The target was competence protein ComK from Macrococcus.

Target sequence: MQHFLGHEVVYIRRTNETQGQTEIAYYDGKVEWVDASPDFLLNHTLKMLNSSLTASRKSVKESLKFAQFTPVIIDASQNLVFFPLHPKDSYEMCYINNQHFLQAIDYEETIIYFTNGRSLSVKEKSAHILKQYNKALQATDFYSKMKKRFLQ

Starting minibinder sequence: MTEEEELAKLYLKRAREIVSRARDLARSKGERGYDPETVRKLKRIYRQMREVYRQMRRAKSSERVFQLFYRAFRLSGEFYKAAR

This is the structural model for those sequences.
């Protein structure tokens, strides 16, 4: 598996399209489809940074007492954190890079707006999305402070 | 080829992609007439990322490739922070 989910990624979401299992949206407006699950891509990225998805989730759950919809921290000091819109293992799983999130607005369908001008239509209500975004902000703050302490 | 050498090549490939995307975005914003000060900052960070990538290509050990990748990755973070 080759895709590293870096700062240029706006969101990833699972798809049942023939083009691939996961849609990756980039800040420049381009989209790629890859034949690997969202969780596999997150785990691959974390492994390249000497961590794992399981370890990251467990640490966040224990430190911040999140029961579900646990944010995935890639690099808290630079605000690279993906938050889920769906329960673990959902076939509709969508992860949003909190660094590029602007707002969510409930129209006939809910629209997420990103800072690069892109938008994404989702089934989840804005209140749910904002709750998960706030959890990502809490996790980012907690781990960025902890990382500075250990690096000193 | 060993697993470590394969991973180092993956870091190089990812760094090249990161640098290329930064170049394209900075160029696009310049062509579209975005705030000149912001475009100048993006291009400066892009040039720093490009230099790190050049160092990665010259690196004589996989450990140095890994260290330089982290620097390119962190510069990418500053780039997208400035691009918002």
């Amino acid at each position: 598996m080759q895709h590293f989910l870096g700062h240029e990624v706006v969101y990833i979401r699972r798809t049942n399209e023939t083009q691939g299992q996961t849609e990756i949206a980039y800040y420049d407006g381009k989209v790629e489809w890859v034949d690997a699950s969202p969780d596999f891509l997150l785990n691959h990225t974390l492994k390249m940074l000497n961590s794992s998805l399981t370890a990251s989730r467990k640490s966040v759950k224990e430190s911040l007492k999140f029961a579900q919809f646990t944010p995935v921290i890639i690099d808290a000091s630079q605000n690279l954190v993906f938050f889920p819109l769906h329960p673990k293992d959902s076939y509709e799983m969508c992860y949003i890079n909190n660094q590029h999130f602007l707002q969510a607005i409930d129209y006939e369908e809910t629209i997420i707006y990103f800072t690069n001008g892109r938008s994404l239509s989702v089934k989840e209500k804005s209140a749910h999305i904002l709750k998960q975004y706030n959890k990502a902000l809490q996790a980012t703050d907690f781990y960025s402070k902890m990382k500075k302490r250990f690096l000193q | 080829m060993t697993e470590e050498e394969e991973l180092a090549k993956l870091y190089l490939k990812r760094a090249r992609e990161i640098v290329s995307r930064a170049r394209d975005l900075a160029r696009s914003k310049g062509e579209r007439g975005y705030d000149p000060e912001t475009v100048r900052k993006l291009k400066r960070i892009y040039r720093q990322m490009r230099e790190v990538y050049r160092q990665m290509r010259r690196a004589k050990s996989s450990e140095r490739v890994f260290q330089l990748f982290y620097r390119a990755f962190r510069l990418s973070g500053e780039f997208y922070k400035a691009a918002r």

All structures and binding outcomes came from computation rather than measurement.

## Variant 1: K13T+F69M

If tested, K13T+F69M was expected to fall far behind the starting design, the initial baseline. The variant could not be placed reliably on ComK. Binder Phe69, in helix 3, had rested against target Phe4, whereas Lys13 had no persistent partner. Loss of the aromatic pairing was therefore the likelier cause, although the substitutions were not separated.

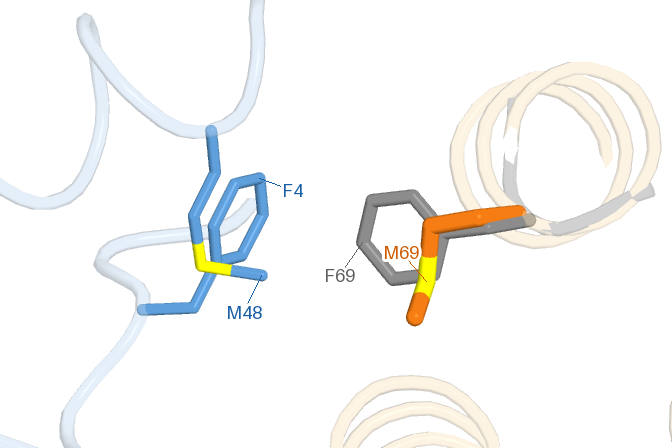
F69M overlaid on the baseline pose near target Phe4 and Met48, with the old side chain gray, the new one orange and target residues blue. Dashes in these pictures mark polar contacts in a single prediction; some don't hold up in repeat predictions, and the text doesn't count them.

## Variant 2: Y70L

Carrying Y70L, the modelled complex appeared far less stable than the baseline. Binder Tyr70, in helix 3, had lain against target Leu49. With leucine, the binder adopted a different pose, in which this position only grazed target Leu137. Hydrophobicity alone seemed insufficient, perhaps because leucine lacks the broad face of a ring.

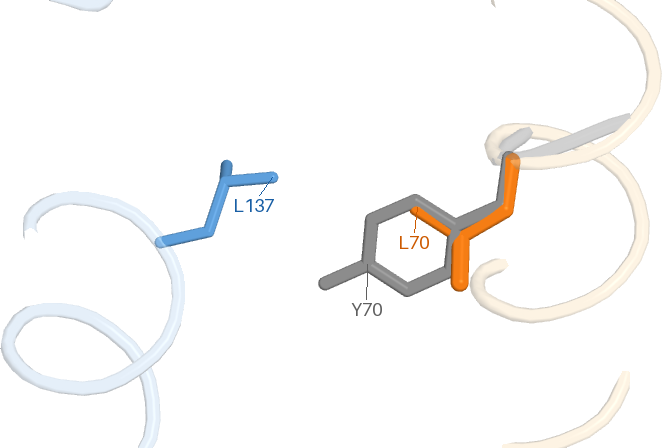
Y70L near target Leu137, with the baseline binder overlaid on the new pose.

## Variant 3: I18V+F69Q

Variant I18V+F69Q showed a large loss in predicted affinity. No dependable binding geometry emerged. Binder Ile18, in helix 1, had only brushed target Glu8, while Phe69 had met target Phe4. A polar amide would be a poor partner for that ring, though the shortening of residue 18 may also have contributed.

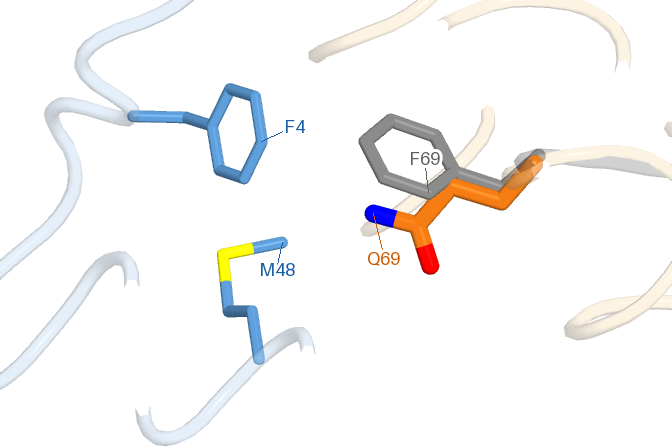
F69Q overlaid on the baseline pose, with target Phe4 and Met48.

## Variant 4: L10P+Y11N

The predicted outcome of L10P+Y11N was a severe loss of binding. In helix 1, binder Tyr11 had leaned on target Met48 and hydrogen-bonded to its backbone, while Leu10 had lightly touched target His44 and Met48. The variant's placement was uncertain. Proline may have disrupted the helix, and asparagine may have been too short to stand in for tyrosine.

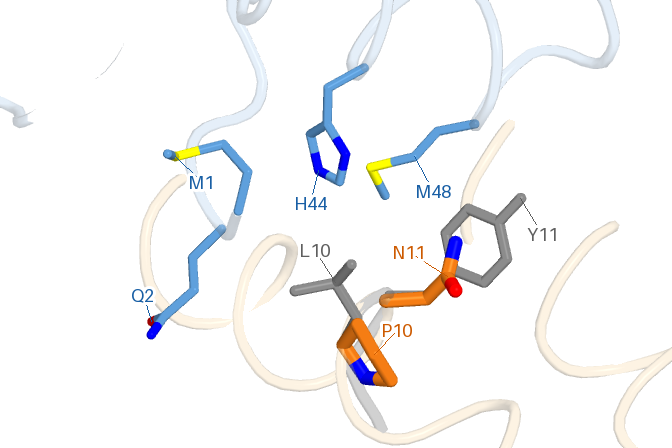
L10P+Y11N overlaid on the baseline pose, with target Met1, Gln2, His44 and Met48.

## Variant 5: Y11W+G77H

In a test, Y11W+G77H would be expected to trail the baseline by a wide margin. It yielded no reliable complex. Binder Gly77, in helix 3, had sat just within reach of target His7 and Gln78, where a histidine might not fit. Tryptophan could also have disturbed the hydrogen bond from binder Tyr11 to the backbone of target Met48.

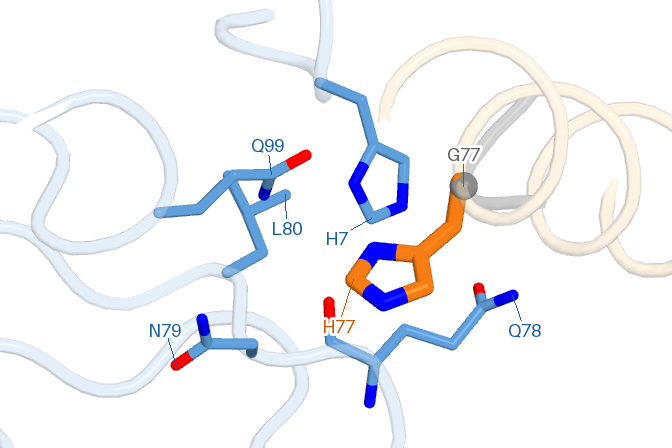
G77H overlaid on the baseline pose, with target His7, Gln78, Asn79, Leu80 and Gln99.

## Variant 6: Y70F+A83K

With Y70F+A83K, the computed complex appeared less stable than the baseline. Binder Phe70 preserved the contact with target Leu49. At the end of helix 3, binder Lys83 lay against target Tyr27 but lacked the backbone hydrogen bond that Ala83 had made to it. Either that loss or the removal of the Tyr70 hydroxyl could have been responsible.

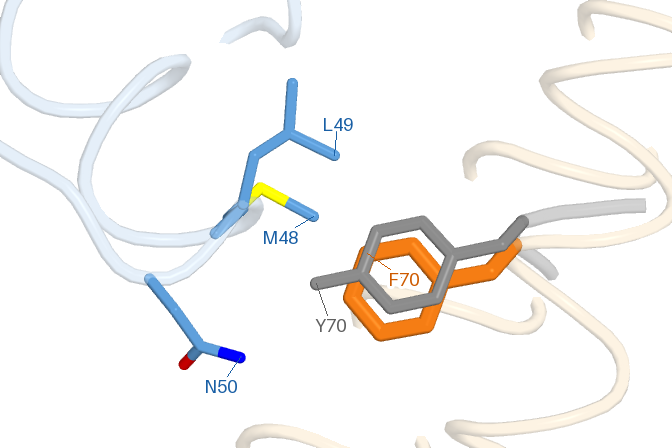
Y70F with target Met48, Leu49 and Asn50.

## Variant 7: Y11R+V39I

Assessed against the target, Y11R+V39I gave a gain in predicted affinity and became the baseline. Binder Arg11 kept tyrosine's packing and hydrogen bond at target Met48 and added a hydrogen bond to target Asn50. Arginine plausibly suited this site by combining a long aliphatic stem with a tip rich in donors. Binder residue 39, in helix 2, had no lasting target contact before or after, but an indirect effect could not be excluded.

Elsewhere, binder Phe66 settled against target Leu49 and Asn50, and binder Tyr70 hydrogen-bonded to target Asp75. Binder Arg74 lost its salt bridge to Asp75 and its backbone hydrogen bond with target Gln78.

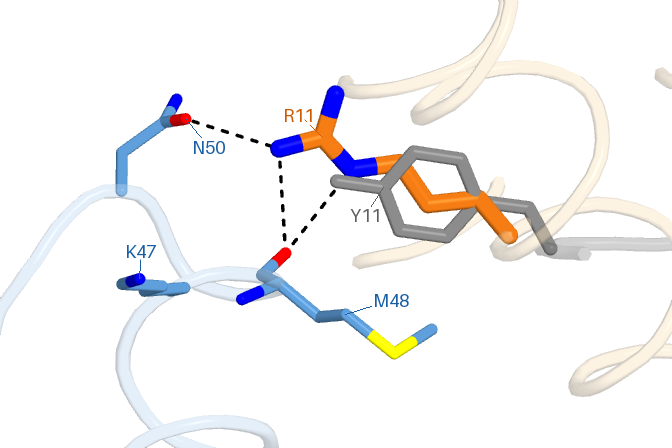
Y11R with target Lys47, Met48 and Asn50.

## Variant 8: S76G+G77S

The computed result of S76G+G77S was a large loss of binding. Binder Ser76 had made glancing contact with target His7 and Glu8, and Gly77 with target His7 and Gln78. The variant had no well-defined pose. Glycine at 76 may have loosened helix 3, or serine at 77 may have crowded the target, as proposed for histidine.

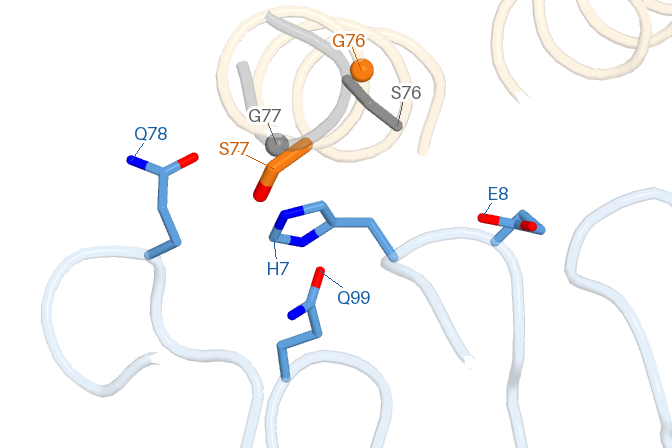
S76G+G77S overlaid on the baseline pose, with target His7, Glu8, Gln78 and Gln99.

## Variant 9: F69I

If tested, F69I was predicted to finish far behind the baseline. Binder Phe69 had by then engaged both Phe4 and Met48 of the target, and this substitution alone left the binder without a credible placement. Isoleucine is hydrophobic but shorter and β-branched, which suggested that the site required the reach and flat shape of the ring.

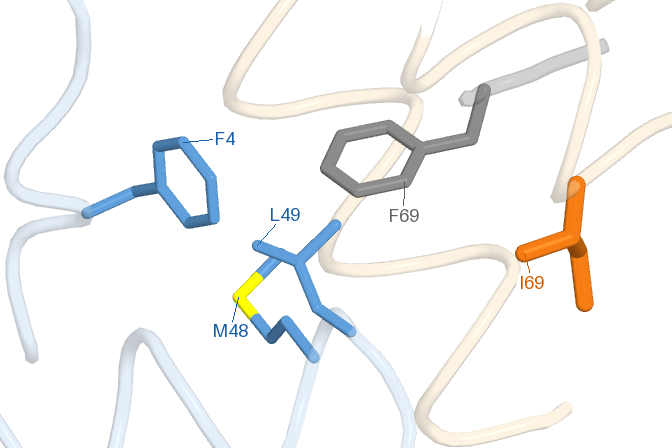
F69I overlaid on the baseline pose, with target Phe4, Met48 and Leu49.

## Variant 10: R14Q

Carrying R14Q, the modelled complex appeared more stable, and the substitution was retained in the baseline. Binder Arg14, in helix 1, had contacted target Phe4 and Met48 and formed a salt bridge with target Glu8. Glutamine kept the packing but exchanged the bridge for hydrogen bonds to the backbone of target Gln2 and Phe4. Its neutral amide apparently suited this stretch of main chain better.

Binder Ile18 also closed onto target Phe4, and binder Arg74 recovered its bonds to target Asp75 and Gln78. In return, binder Tyr70 lost its hydrogen bond to Asp75, and binder Phe73 its contact with Gln78.

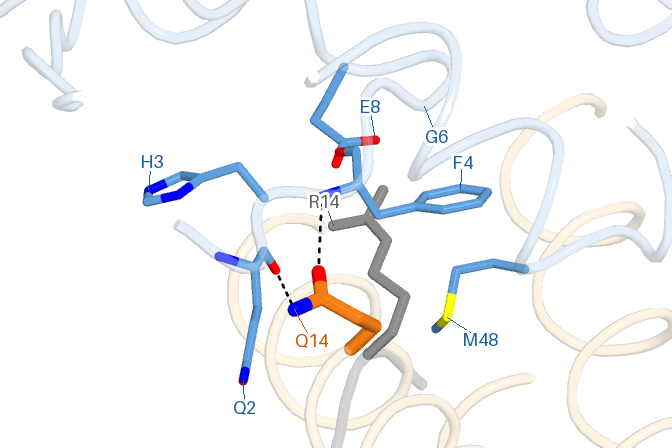
R14Q with target Gln2, His3, Phe4, Gly6, Glu8 and Met48.

## Variant 11: K43E+F66I

Variant K43E+F66I registered a steep drop in computed affinity. Binder Phe66, in helix 3, had covered target Leu49 and Asn50, whereas Ile66 merely skimmed Asn50. This lost packing offered the simplest explanation. Binder residue 43, in helix 2, had no steady partner in either form, although its charge reversal could have acted indirectly.

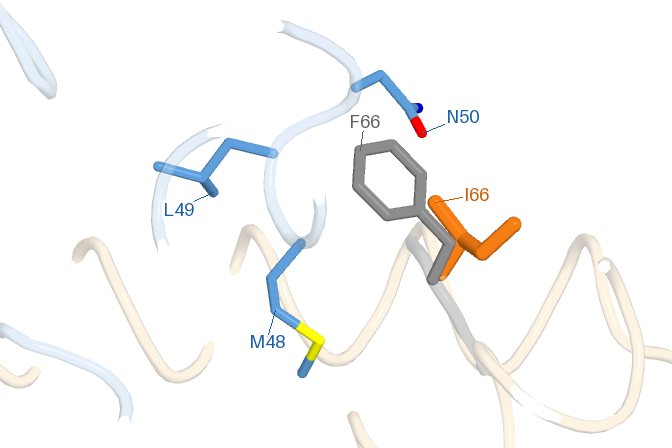
F66I with target Met48, Leu49 and Asn50.

## Variant 12: Y80N

The predicted outcome of Y80N was a large loss of binding. Binder Tyr80, late in helix 3, had lain across the target loop residues His7, Glu8 and Tyr27. With asparagine, no trustworthy arrangement was obtained, probably because the small polar side chain could not span the same surface.

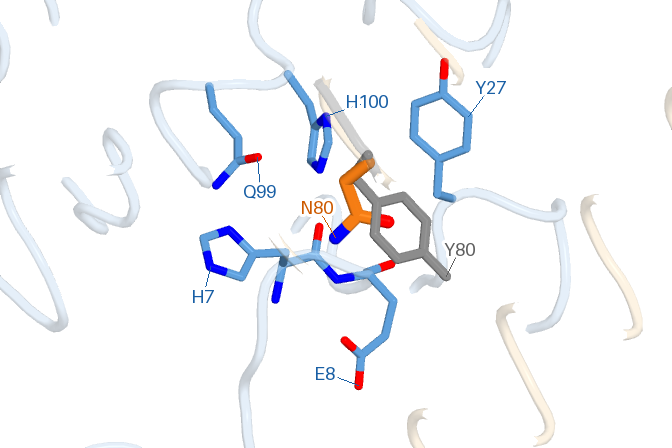
Y80N overlaid on the baseline pose, with target His7, Glu8, Tyr27, Gln99 and His100.

## Variant 13: D24L+F69I

Were D24L+F69I tested, it would be expected to rank far below the baseline. Its position on ComK was unresolved. Binder Asp24, in helix 1, had made only marginal contact with target Lys30. Removing the binder's Phe69 ring from target Phe4 and Met48 had already been costly alone, and Leu24 provided no evident rescue.

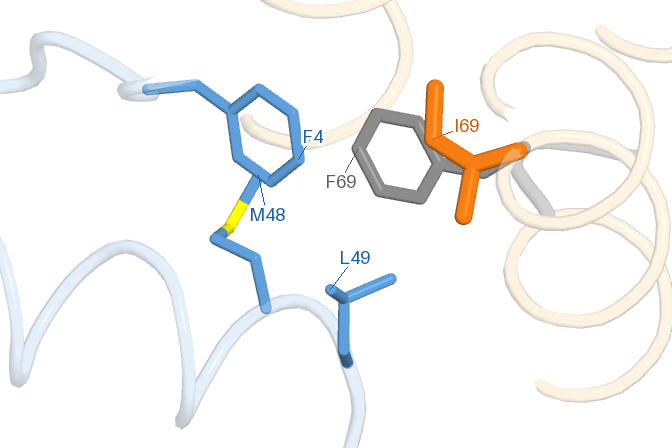
F69I superimposed on the baseline pose, beside target Phe4, Met48 and Leu49.

## Variant 14: Q14Y+R74K

With Q14Y+R74K, the predicted complex appeared more stable, and both substitutions entered the baseline. Binder Tyr14 gave up glutamine's hydrogen bonds to the target backbone, but nestled among target His3, Phe4, His44 and Met48 and hydrogen-bonded to His44. Further along helix 1, binder Glu3 gained a salt bridge to target Lys47, and binder Leu7 met Lys47 and Met48.

Binder Lys74 remained against target Gln78 but lost arginine's salt bridge to target Asp75 and its hydrogen bonds with Ser77 and Gln78. It also avoided a close approach to the like charge of target Lys147. Broader packing at 14, reduced repulsion at 74, or both may have outweighed the lost bonds.

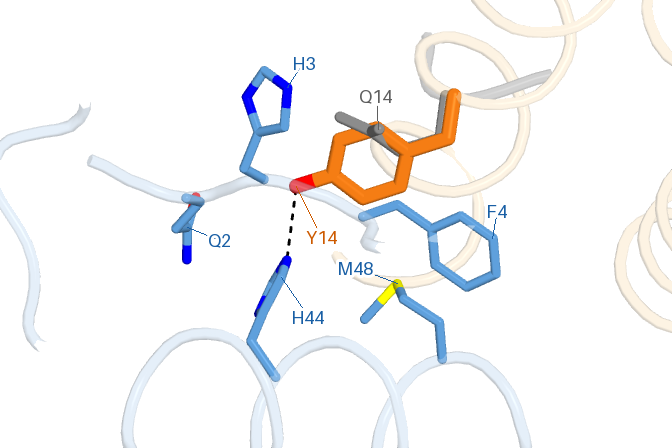
Q14Y with target Gln2, His3, Phe4, His44 and Met48.

## Variant 15: R11V+R84T

Evaluated against ComK, R11V+R84T showed a large loss in predicted affinity. Binder Val11 kept none of arginine's interactions with target Met48 and Asn50. At the binder's C terminus, Thr84 pressed against target Tyr27, which Arg84 had only grazed. The pose shifted, separating binder Glu3 and Leu7 from target Lys47, and binder Tyr14 from target His3. New contacts, including a salt bridge from binder Lys13 to target Glu8, did not compensate. Valine was probably too short to anchor helix 1, though its effect was not isolated.

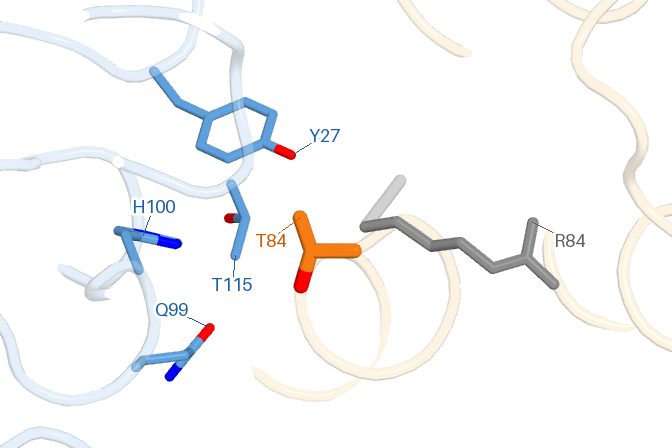
R84T with target Tyr27, Gln99, His100 and Thr115.

## Variant 16: E3M+K74I

The outcome of E3M+K74I was no real change in predicted binding, and the baseline was kept. Binder Met3 only brushed target Lys47, forfeiting the salt bridge of Glu3, while binder Ile74 lay against target Gln78 as lysine had. Unless opposing effects cancelled, neither that bridge nor a positive charge at 74 contributed much.

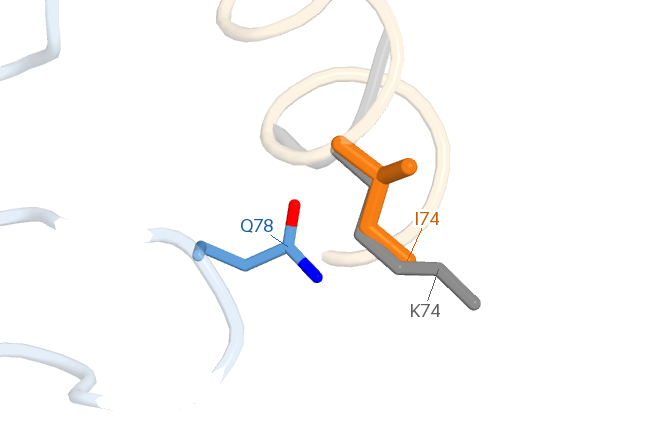
K74I with target Gln78.

## The preferred design and its interface

Variant 14 ranked highest overall. It differed from the starting design by Y11R+R14Y+V39I+R74K and was predicted to bind far better, with a confidently modelled interface.

Final sequence: MTEEEELAKLRLKYAREIVSRARDLARSKGERGYDPETIRKLKRIYRQMREVYRQMRRAKSSERVFQLFYRAFKLSGEFYKAAR

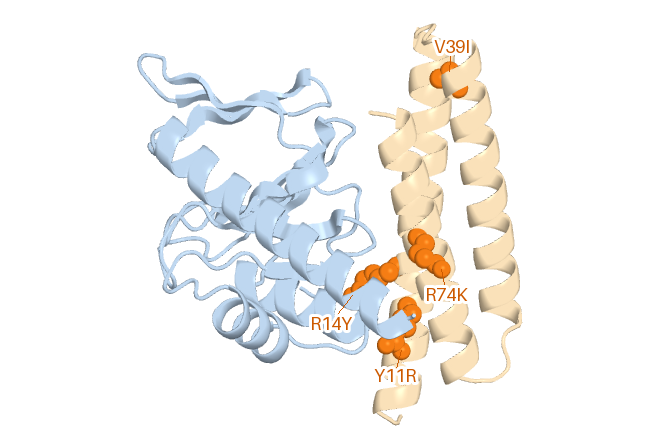
The final complex, with the target pale blue, the binder pale orange and side chains that differ from the start shown as orange spheres.

The predictions favored an aromatic face on binder helix 3. Single substitutions supported Phe69 against target Phe4, Met48 and Leu49; Tyr70 against target Leu49 and Asp75; and Tyr80 across target His7, Glu8 and Tyr27. A paired substitution suggested the same need for a ring at binder position 66. Binder Phe73 was closely surrounded by target residues, including Phe4, His7 and Leu49, but was never varied.

On helix 1, the predictions favored side chains that combined packing with hydrogen bonding: arginine at 11, reaching target Met48 and Asn50, and tyrosine or glutamine over arginine at 14, beside target Phe4. Binder Leu7, Leu10, Ile18 and Leu25 supplied further nonpolar contact, and the unvaried Arg21 bonded to target Tyr26 and Glu32. Salt bridges from binder positions 3, 14 and 74 appeared dispensable.

The clearest changes to avoid were aliphatic or small polar replacements for the helix 3 rings. Paired substitutions also argued, less firmly, against proline at binder position 10, short side chains at 11 and anything larger than glycine at 77.